Editing an antibody against a CHC2 zinc finger protein

The target is a bacterial zinc finger CHC2-type domain-containing protein: MSLYFPAVWLDELRERADIIQVISAYVSLKKRGSKYVGLCPFHNEKTASFTVDADKQLYYCFGCKAGGSVIQFVMDIERMDFQEATKYLAEQFNIPLPKAQTPHPDELKRKSK

The starting antibody Fv, numbered sequentially along each chain: VH: EVQLVQSGAEVKKPGASVKVSCKASGYTFTDSYSHWVRQAPGQGLEWMGRIRIKDVYINYAQKFQGRVTMTRDTSISTAYMELSRLRSDDTAVYYCARDTPDYWGQGTLVTVSS VL: QSVLTQPPSVSEAPRQRVTISCSGSSSDNNLVGLHWYQQLPGKAPKLLIYYNDKREAGVSDRFSGSKSGTSASLAISGLQSEDEADYYCAALDERLGAWVFGGGTKLTVL

Modelled complex:
């Protein structure tokens, strides 16, 4: 069953699911100034171009341009969809799931066109 | 060298369907997303959807949900976009693009006219 | 519902600096990252800037990007006639997994 995730709840998830903590389980990161760098897990490379910005809670790779929030990282590294990745992170960080609700208004509006 | 080569221009009648292909080379196709973006004459870019190639995880733009189908054939590194129930305002150049999107195909003109 | 707003056109003299703005609406609170594209007449879009301020390989350092809150800017310094193009911003609505393009800005170099 698909859950509707309110925007405020997703913002809380992204803030509490620290991207450095999550990515460190998959990538050996070294601190370089205000950023963390390592070898990209999404393409084959010998020179570290995978960067994680702790302040912005974003990752990006200068080699293959993979990037996004912690949710996107989990989607790609664990081969999950958005629902699965979001639930996975909520469980990892002990965040209660939102109650079952109607679909997001944008999803309801797609049929009106 | 990364290349995305699209199928040729098409002329269709209202109510028909069109399927545009996008052949990828120069990168590991299965480790990528393929996007489809269209541009009506004199208009801006309009994102239609993306497909995660490895496992066919798809996101469609709300506007095209129900009319667009994105598929791929990994044996020939080719992504496909099919748009059904065409109407005249579907006349556009259709682009495929990789990942970010960072690399773009040359575009495919689809003209819908009676 | 997710919308990125750009001015329809901007113009500036050769060798000067121009900025192109891109702003999200209040309903776009899930937009993540921001990219900028150049589209020369008759050509496919070309990535210039990704994730707010990262310059794509091979793109001149005359191009730079910035973002603050829901507002972003592409700056082009040392304007050349070759910079005449349409410029688009784009961002991901993470909830929907959907990319949004701005309406585009036509740059004229006078």
């Amino acid at each position: 069953m698909s859950l509707y995730f309110p925007a405020v709840w997703l913002d809380e998830l992204r803030e509490r699911a620290d991207i450095i903590q999550v990515i460190s389980a998959y990538v050996s990161l070294k601190k370089r100034g205000s950023k963390y760098v390592g070898l990209c897990p999404f393409h084959n490379e010998k020179t570290a171009s995978f960067t994680v910005d702790a302040d912005k809670q974003l990752y990006y790779c200068f080699g293959c341009k993979a990037g996004g929030s912690v949710i996107q990282f989990v989607m790609d590294i664990e081969r999950m969809d958005f629902q699965e990745a979001t639930k996975y992170l909520a469980e990892q960080f002990n965040i209660p799931l939102p109650k079952a609700q109607t679909p997001h208004p944008d999803e309801l509006k797609r049929k009106s066109k | 060298e990364v290349q995305l080569v699209q199928s040729g221009a098409e002329v269709k009648k209202p109510g028909a369907s069109v399927k545009v292909s996008c052949k990828a080379s120069g990168y590991t196709f299965t480790d990528s997303y393929s996007h489809w973006v269209r541009q009506a004459p004199g208009q801006g870019l309009e994102w239609m959807g993306r497909i995660r190639i490895k496992d066919v995880y798809i996101n469609y733009a709300q506007k095209f949900q129900g009319r667009v189908t994105m598929t791929r054939d990994t044996s020939i590194s080719t992504a496909y976009m099919e748009l059904s129930r065409l109407r005249s305002d579907d006349t556009a150049v259709y682009y495929c693009a990789r990942d970010t999107p960072d690399y773009w195909g040359q575009g495919t003109l689809v003209t819908v006219s009676s | 519902q997710s919308v990125l707003t750009q001015p329809p056109s901007v113009s500036e003299a050769p060798r000067q600096r121009v900025t192109i703005s891109c702003s999200g609406s209040s309903s776009d609170n899930n937009l993540v990252g921001l990219h900028w594209y150049q589209q020369l007449p008759g050509k496919a879009p070309k990535l210039l800037i990704y994730y707010n301020d990262k310059r794509e390989a091979g793109v001149s350092d005359r191009f730079s990007g910035s973002k603050s809150g829901t507002s972003a800017s592409l700056a082009i310094s040392g304007l050349q006639s070759e910079d005449e193009a349409d410029y688009y911003c784009a961002a991901l609505d993470e909830r929907l997994g959907a990319w949004v393009f701005g309406g585009g800005t036509k740059l004229t170099v006078l």

All structures and binding changes here are computational predictions, not observations.

Problem: Light Arg95 in CDR-L3 grazes target Tyr4, Phe5, Leu10 and Phe82. Any binding penalty from Arg95Tyr?

Solution: Yes, a predicted penalty, so the starting design remains the current lead. The variant has no reliable pose, leaving the cause unclear.

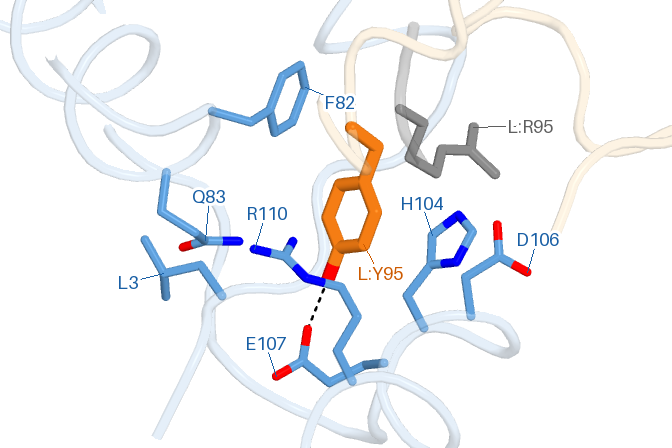
Light Arg95Tyr near target Phe82, Glu107 and Arg110, with the old side chain gray, the new one orange and target residues blue. Throughout, dashed lines are the polar contacts of just the one model drawn; a bond that most other predictions lack is treated as absent in the text.

Problem: Heavy Asp55 in CDR-H2 brushes target Arg79, and light Asp53 in CDR-L2 forms a salt bridge with target Lys56. How do heavy Asp55Ser and light Asp53Gln together affect binding?

Solution: Decline, predicted to be steep. No dependable pose emerges. Removing negative charges near basic residues may hurt, but neither edit is isolated.

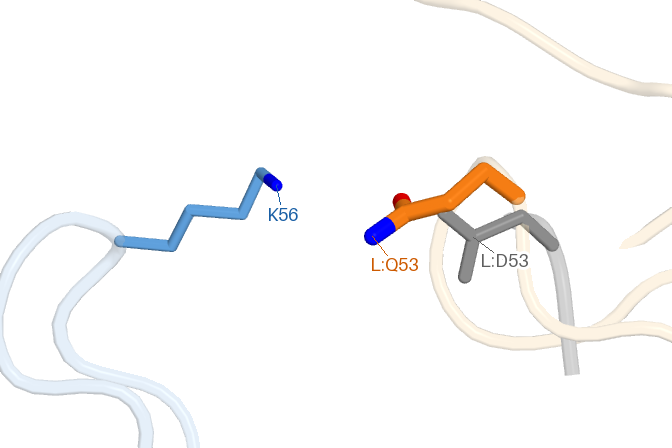
Light Asp53Gln beside target Lys56.

Problem: Light Asn30 in CDR-L1 hydrogen-bonds to target Arg14. Light Tyr51 in CDR-L2 lies against target Gly67 and Gly68, bonding to the Gly67 backbone. Is the Asn30Tyr/Tyr51Asp variant a stronger binder?

Solution: No, it is predicted to be far weaker, and its pose is uncertain. Glycines expose backbone that a flat ring can cover and aspartate cannot, though either edit could be responsible.

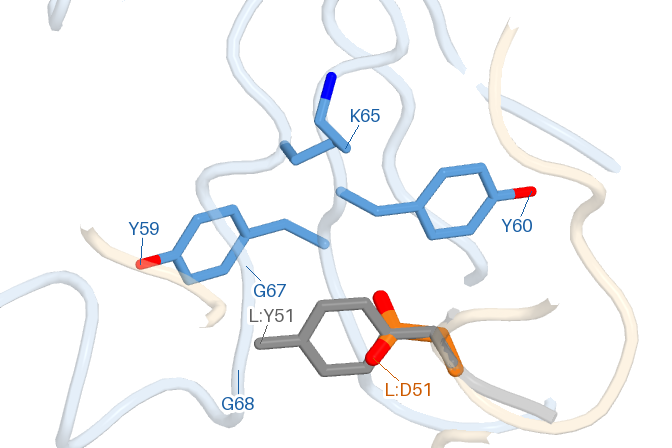
Light Tyr51Asp, laid onto the earlier design's pose, near target Tyr60, Lys65, Gly67 and Gly68.

Problem: Heavy Tyr33 in CDR-H1 hydrogen-bonds to target Gln72 and Asp76. Does Tyr33Thr improve the fit?

Solution: Yes, predicted binding improves, and this becomes the current lead. Threonine makes no steady contact, but heavy Asp31 now reaches target His43 and Asn44. Heavy Arg52 trades several contacts, including its salt bridge to target Asp76, for a hydrogen bond to that residue's backbone. Removing the bulky ring may let the loops settle better.

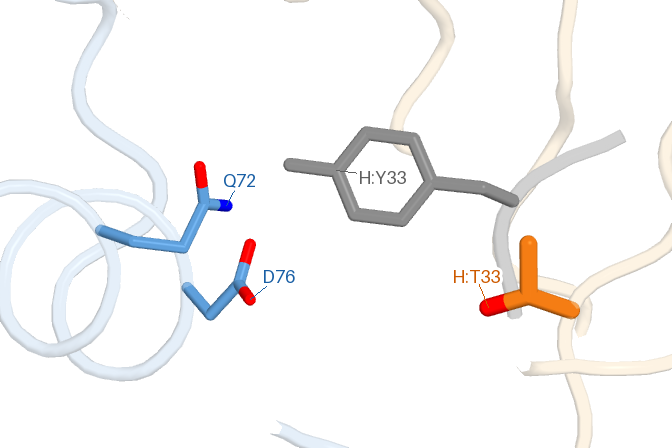
Heavy Tyr33Thr with target Gln72 and Asp76.

Problem: Heavy Val56 in CDR-H2 only skims target Arg79. Any penalty from Val56Leu?

Solution: None predicted, and no bonus either, so valine stays. Leucine makes the same glancing contact, suggesting a peripheral position.

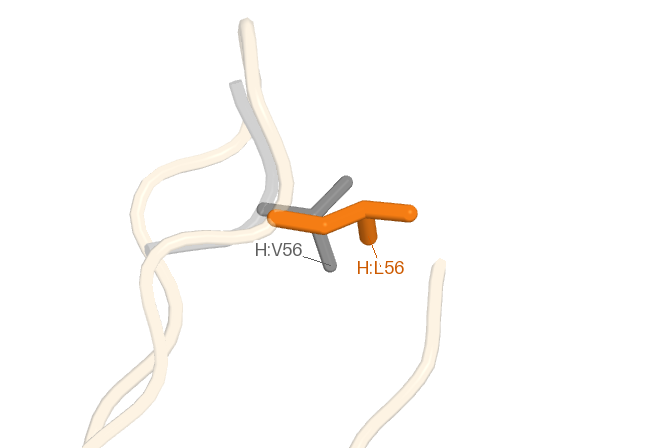
Heavy Val56Leu, with no target residue close enough to draw.

Problem: Heavy Arg52 in CDR-H2 bonds to the target's Asp76 backbone while sitting near the like charge of target Arg79. What verdict describes the effect of Arg52Gln?

Solution: Decline, the model predicts, so arginine stays. Glutamine scarcely reaches target Asp76, and heavy Asp31 and Tyr57 also lose contacts. Arginine's reach and hydrogen bonding apparently outweigh the repulsion.

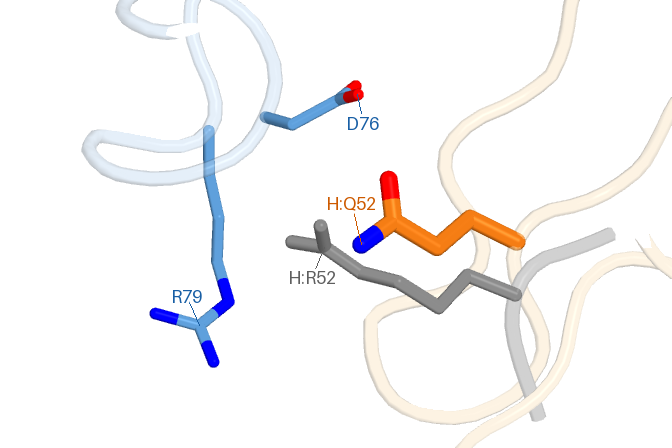
Heavy Arg52Gln with target Asp76 and Arg79.

Problem: Heavy Asp55 now holds target Arg79 through packing, a backbone hydrogen bond and a salt bridge. Heavy Asp102 in CDR-H3 pairs with target Lys65. Is the Asp55Ser/Asp102Tyr variant a stronger binder?

Solution: No, it is predicted to be weaker and is dropped. Serine only rests against target Arg79, while tyrosine bonds to the target's Gly63 backbone and touches Cys64 and Lys65. These and nearby gains seem not to repay the lost salt bridges, although the edits cannot be judged separately.

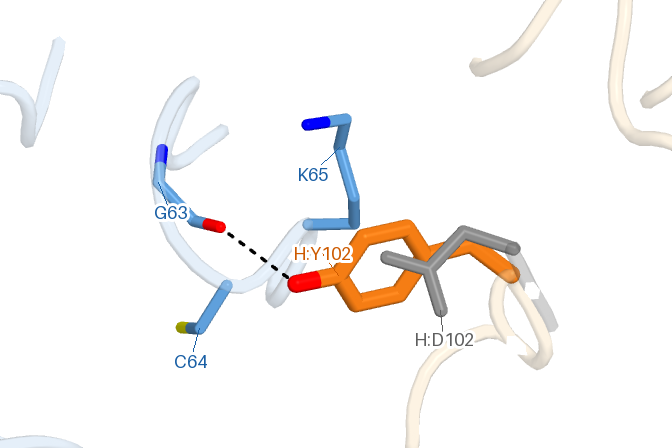
Heavy Asp102Tyr with target Gly63, Cys64 and Lys65.

Problem: Light Asn52 in CDR-L2 grazes target Leu58. Light Glu94 in CDR-L3 forms a salt bridge with target Arg14, hydrogen-bonds to Ser69 and touches Phe82. Do Asn52Gln and Glu94Ile improve complementarity?

Solution: No, predicted binding worsens sharply, with no trustworthy pose. Isoleucine can form neither of glutamate's polar side-chain bonds, making it the likelier cause, but Asn52Gln may contribute.

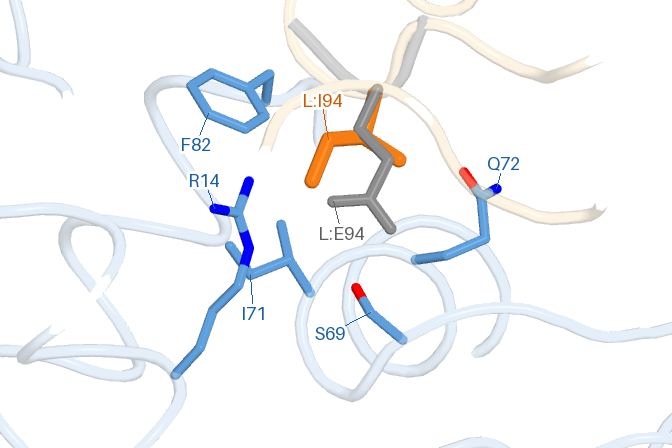
Light Glu94Ile, laid onto the earlier design's pose, near target Arg14, Ser69 and Phe82.

Problem: Heavy Thr100 in CDR-H3 rests on target Lys65, and light Val32 in CDR-L1 on target Gly68. Any penalty from heavy Thr100Ser with light Val32Ile?

Solution: None; the model predicts a bonus, and both edits join the current lead. Each residue keeps its partner, while heavy Tyr57 gains contacts with target Met75 and Asp76, and light Glu94 with target Gln72. A subtle repacking may explain this, though neither edit can claim the credit alone.

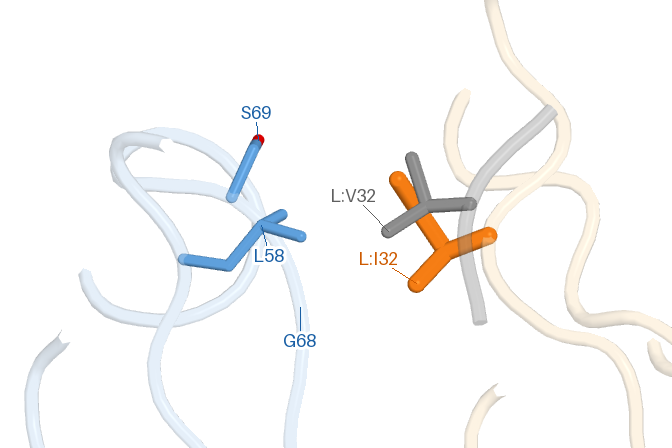
Light Val32Ile with target Leu58, Gly68 and Ser69.

Problem: Light Tyr50, a framework residue, lies against target Phe62 and Lys65. What does Tyr50Val do to binding?

Solution: Decline, and a large predicted one, so tyrosine stays. Valine touches target Tyr60 instead. Light Glu94 gains contacts, but light Asn29 loses target Ala7 and Asp11. The ring may help seat the whole light chain.

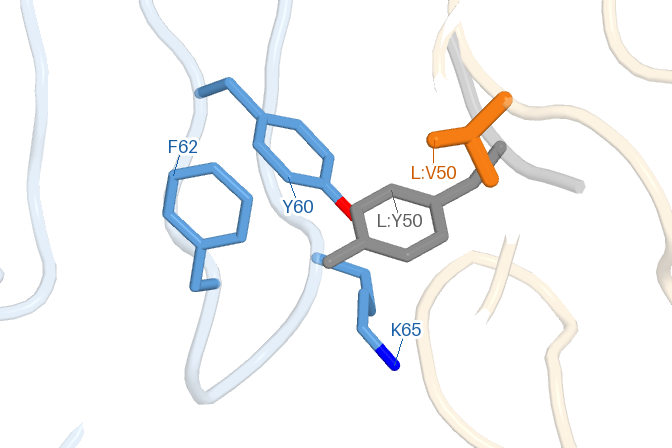
Light Tyr50Val with target Tyr60, Phe62 and Lys65.

Problem: Light Gly97 in CDR-L3 has no lasting target contact. Is the Gly97Asn variant a stronger binder?

Solution: Yes, it is predicted to be stronger and becomes the current lead. Asparagine hydrogen-bonds to target Gln72 and nestles against Met75, probably filling unused space with a suitable polar partner.

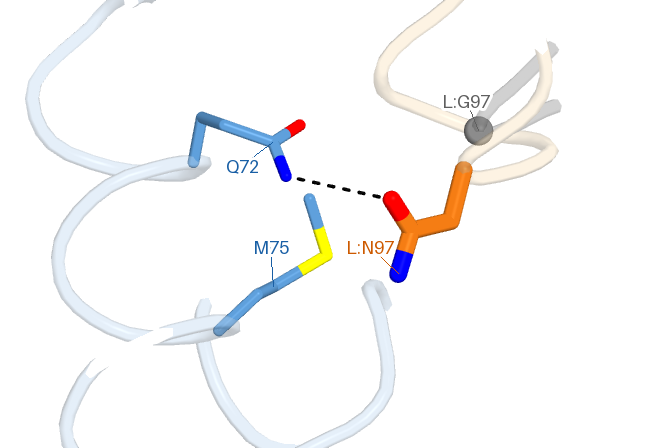
Light Gly97Asn with target Gln72 and Met75.

Problem: Heavy Tyr57 in CDR-H2 bonds to the target's Met75 backbone and leans on Asp76 and Arg79. Does Tyr57Lys improve the fit?

Solution: No, predicted binding worsens, and tyrosine stays. Lysine still touches target Arg79 and forms a salt bridge with Asp76, but heavy Arg50 loses its own bridge to that aspartate. The edit seems merely to relocate a charge pair while sacrificing a hydrogen bond.

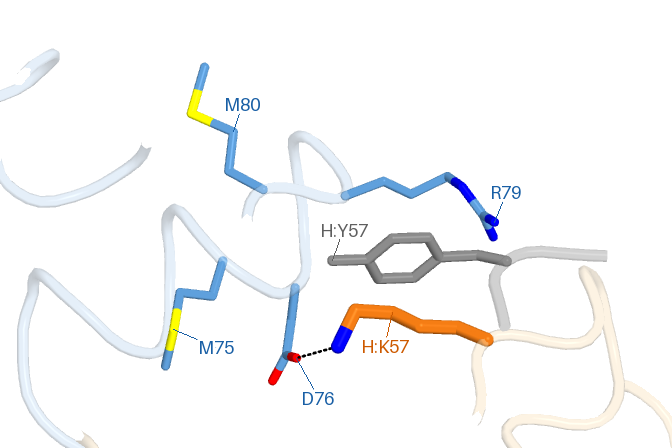
Heavy Tyr57Lys with target Met75, Asp76 and Arg79.

Problem: Light Tyr50 still covers target Phe62 and Lys65. Any penalty from Tyr50Phe?

Solution: No predicted penalty or bonus, so the current lead stands. Phenylalanine keeps both contacts, although heavy Asp102 and light Leu47 stop packing against target Lys65. The hydroxyl looks dispensable.

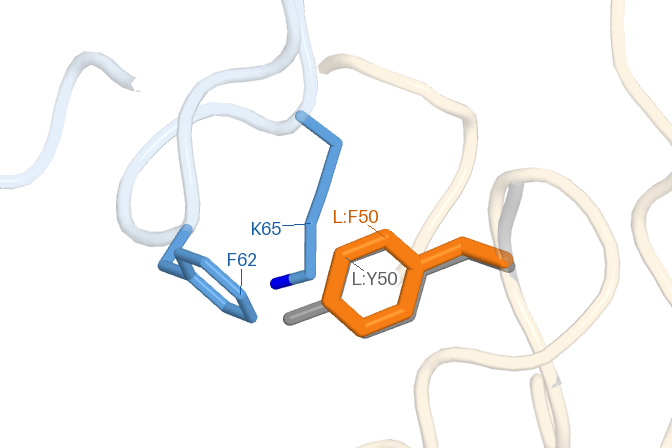
Light Tyr50Phe with target Phe62 and Lys65.

Problem: Heavy Thr33 makes no consistent target contact. What verdict describes the effect of Thr33Tyr?

Solution: Decline, predicted to be severe, so threonine stays. The restored tyrosine only brushes target Asp76, without its original hydrogen bonds, and heavy Asp55 loses its backbone bond to target Arg79. Again, bulk here seems to hinder neighboring contacts.

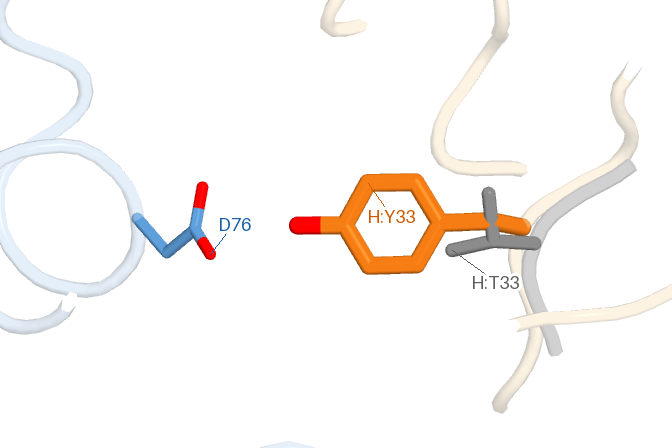
Heavy Thr33Tyr beside target Asp76.

Problem: With light Tyr50 resting on target Phe62 and Lys65, is the Tyr50Ala variant a stronger binder?

Solution: No, it is predicted to be weaker and is set aside. Alanine makes no steady contact, the pose shifts, and light Asn30 loses its bond to target Arg14. The results at this position suggest that the aromatic ring matters, though the contacts do not explain why valine costs more than alanine.

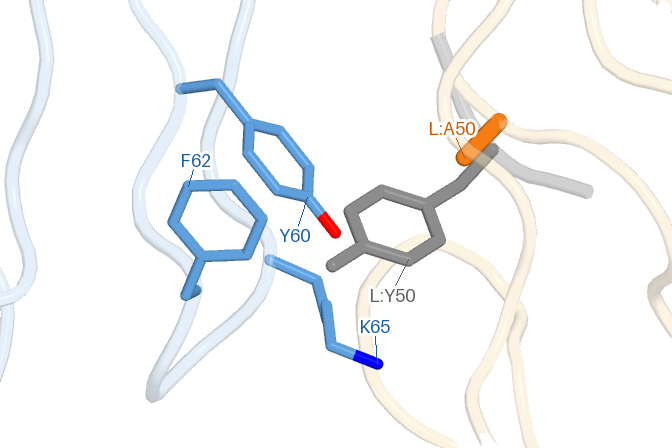
Light Tyr50Ala with target Tyr60, Phe62 and Lys65.

Problem: Heavy Asp31 in CDR-H1 touches target His43 and Asn44 and bonds to the Asn44 backbone. Does Asp31Leu improve complementarity?

Solution: No, predicted binding worsens, so aspartate stays. Leucine touches only target Asn44, and the hydrogen bond disappears. This polar loop probably prefers a polar partner.

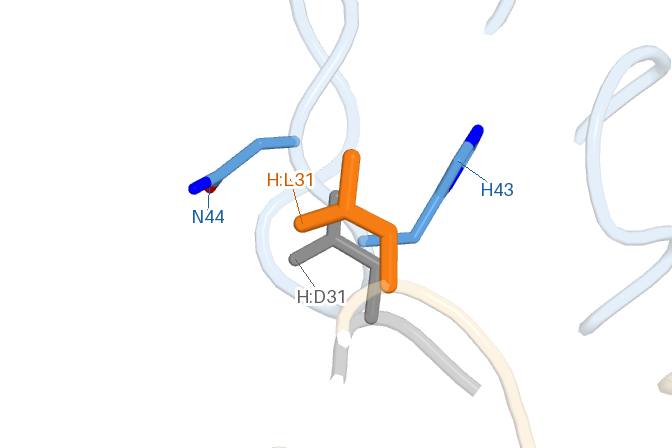
Heavy Asp31Leu with target His43 and Asn44.

The best design carries heavy Tyr33Thr and Thr100Ser with light Val32Ile and Gly97Asn. It has a confidently modelled interface and is predicted to bind far better than the start: VH: EVQLVQSGAEVKKPGASVKVSCKASGYTFTDSTSHWVRQAPGQGLEWMGRIRIKDVYINYAQKFQGRVTMTRDTSISTAYMELSRLRSDDTAVYYCARDSPDYWGQGTLVTVSS VL: QSVLTQPPSVSEAPRQRVTISCSGSSSDNNLIGLHWYQQLPGKAPKLLIYYNDKREAGVSDRFSGSKSGTSASLAISGLQSEDEADYYCAALDERLNAWVFGGGTKLTVL

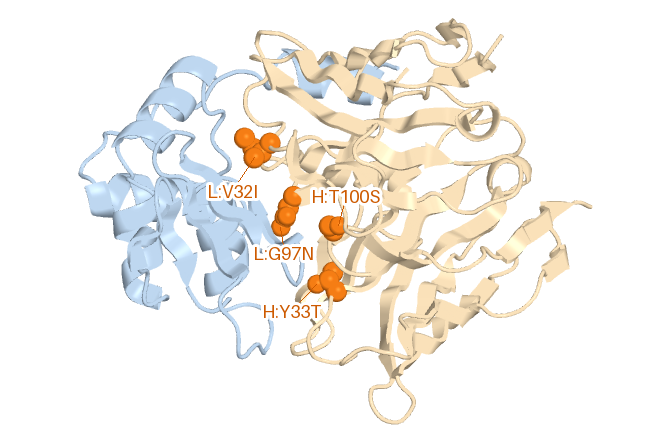
The final complex, with the target pale blue, the binder pale orange and the changed side chains as orange spheres.

Against this target, the predictions favor aromatic rings over the stretch from Tyr60 to Gly68: tyrosine or phenylalanine at light 50, with light Tyr51 beside it. They also favor keeping acids opposite basic residues, with heavy Asp55 at target Arg79, heavy Asp102 at target Lys65 and light Glu94 at target Arg14. The evidence for light Tyr51 and these acids comes from paired edits, so it is less certain.

The target helix bearing Gln72, Met75 and Asp76 is best served by hydrogen-bonding side chains: light Asn97, heavy Arg52 and heavy Tyr57. The target's His43 and Asn44 suit a polar residue such as heavy Asp31, and heavy 33 does better as a compact threonine, even without contacts of its own.

The predictions argue against tyrosine at heavy 33 or light 95, small aliphatic residues at light 50, a hydrophobic replacement for heavy Asp31, and lysine at heavy 57, where heavy Arg50 already pairs with target Asp76.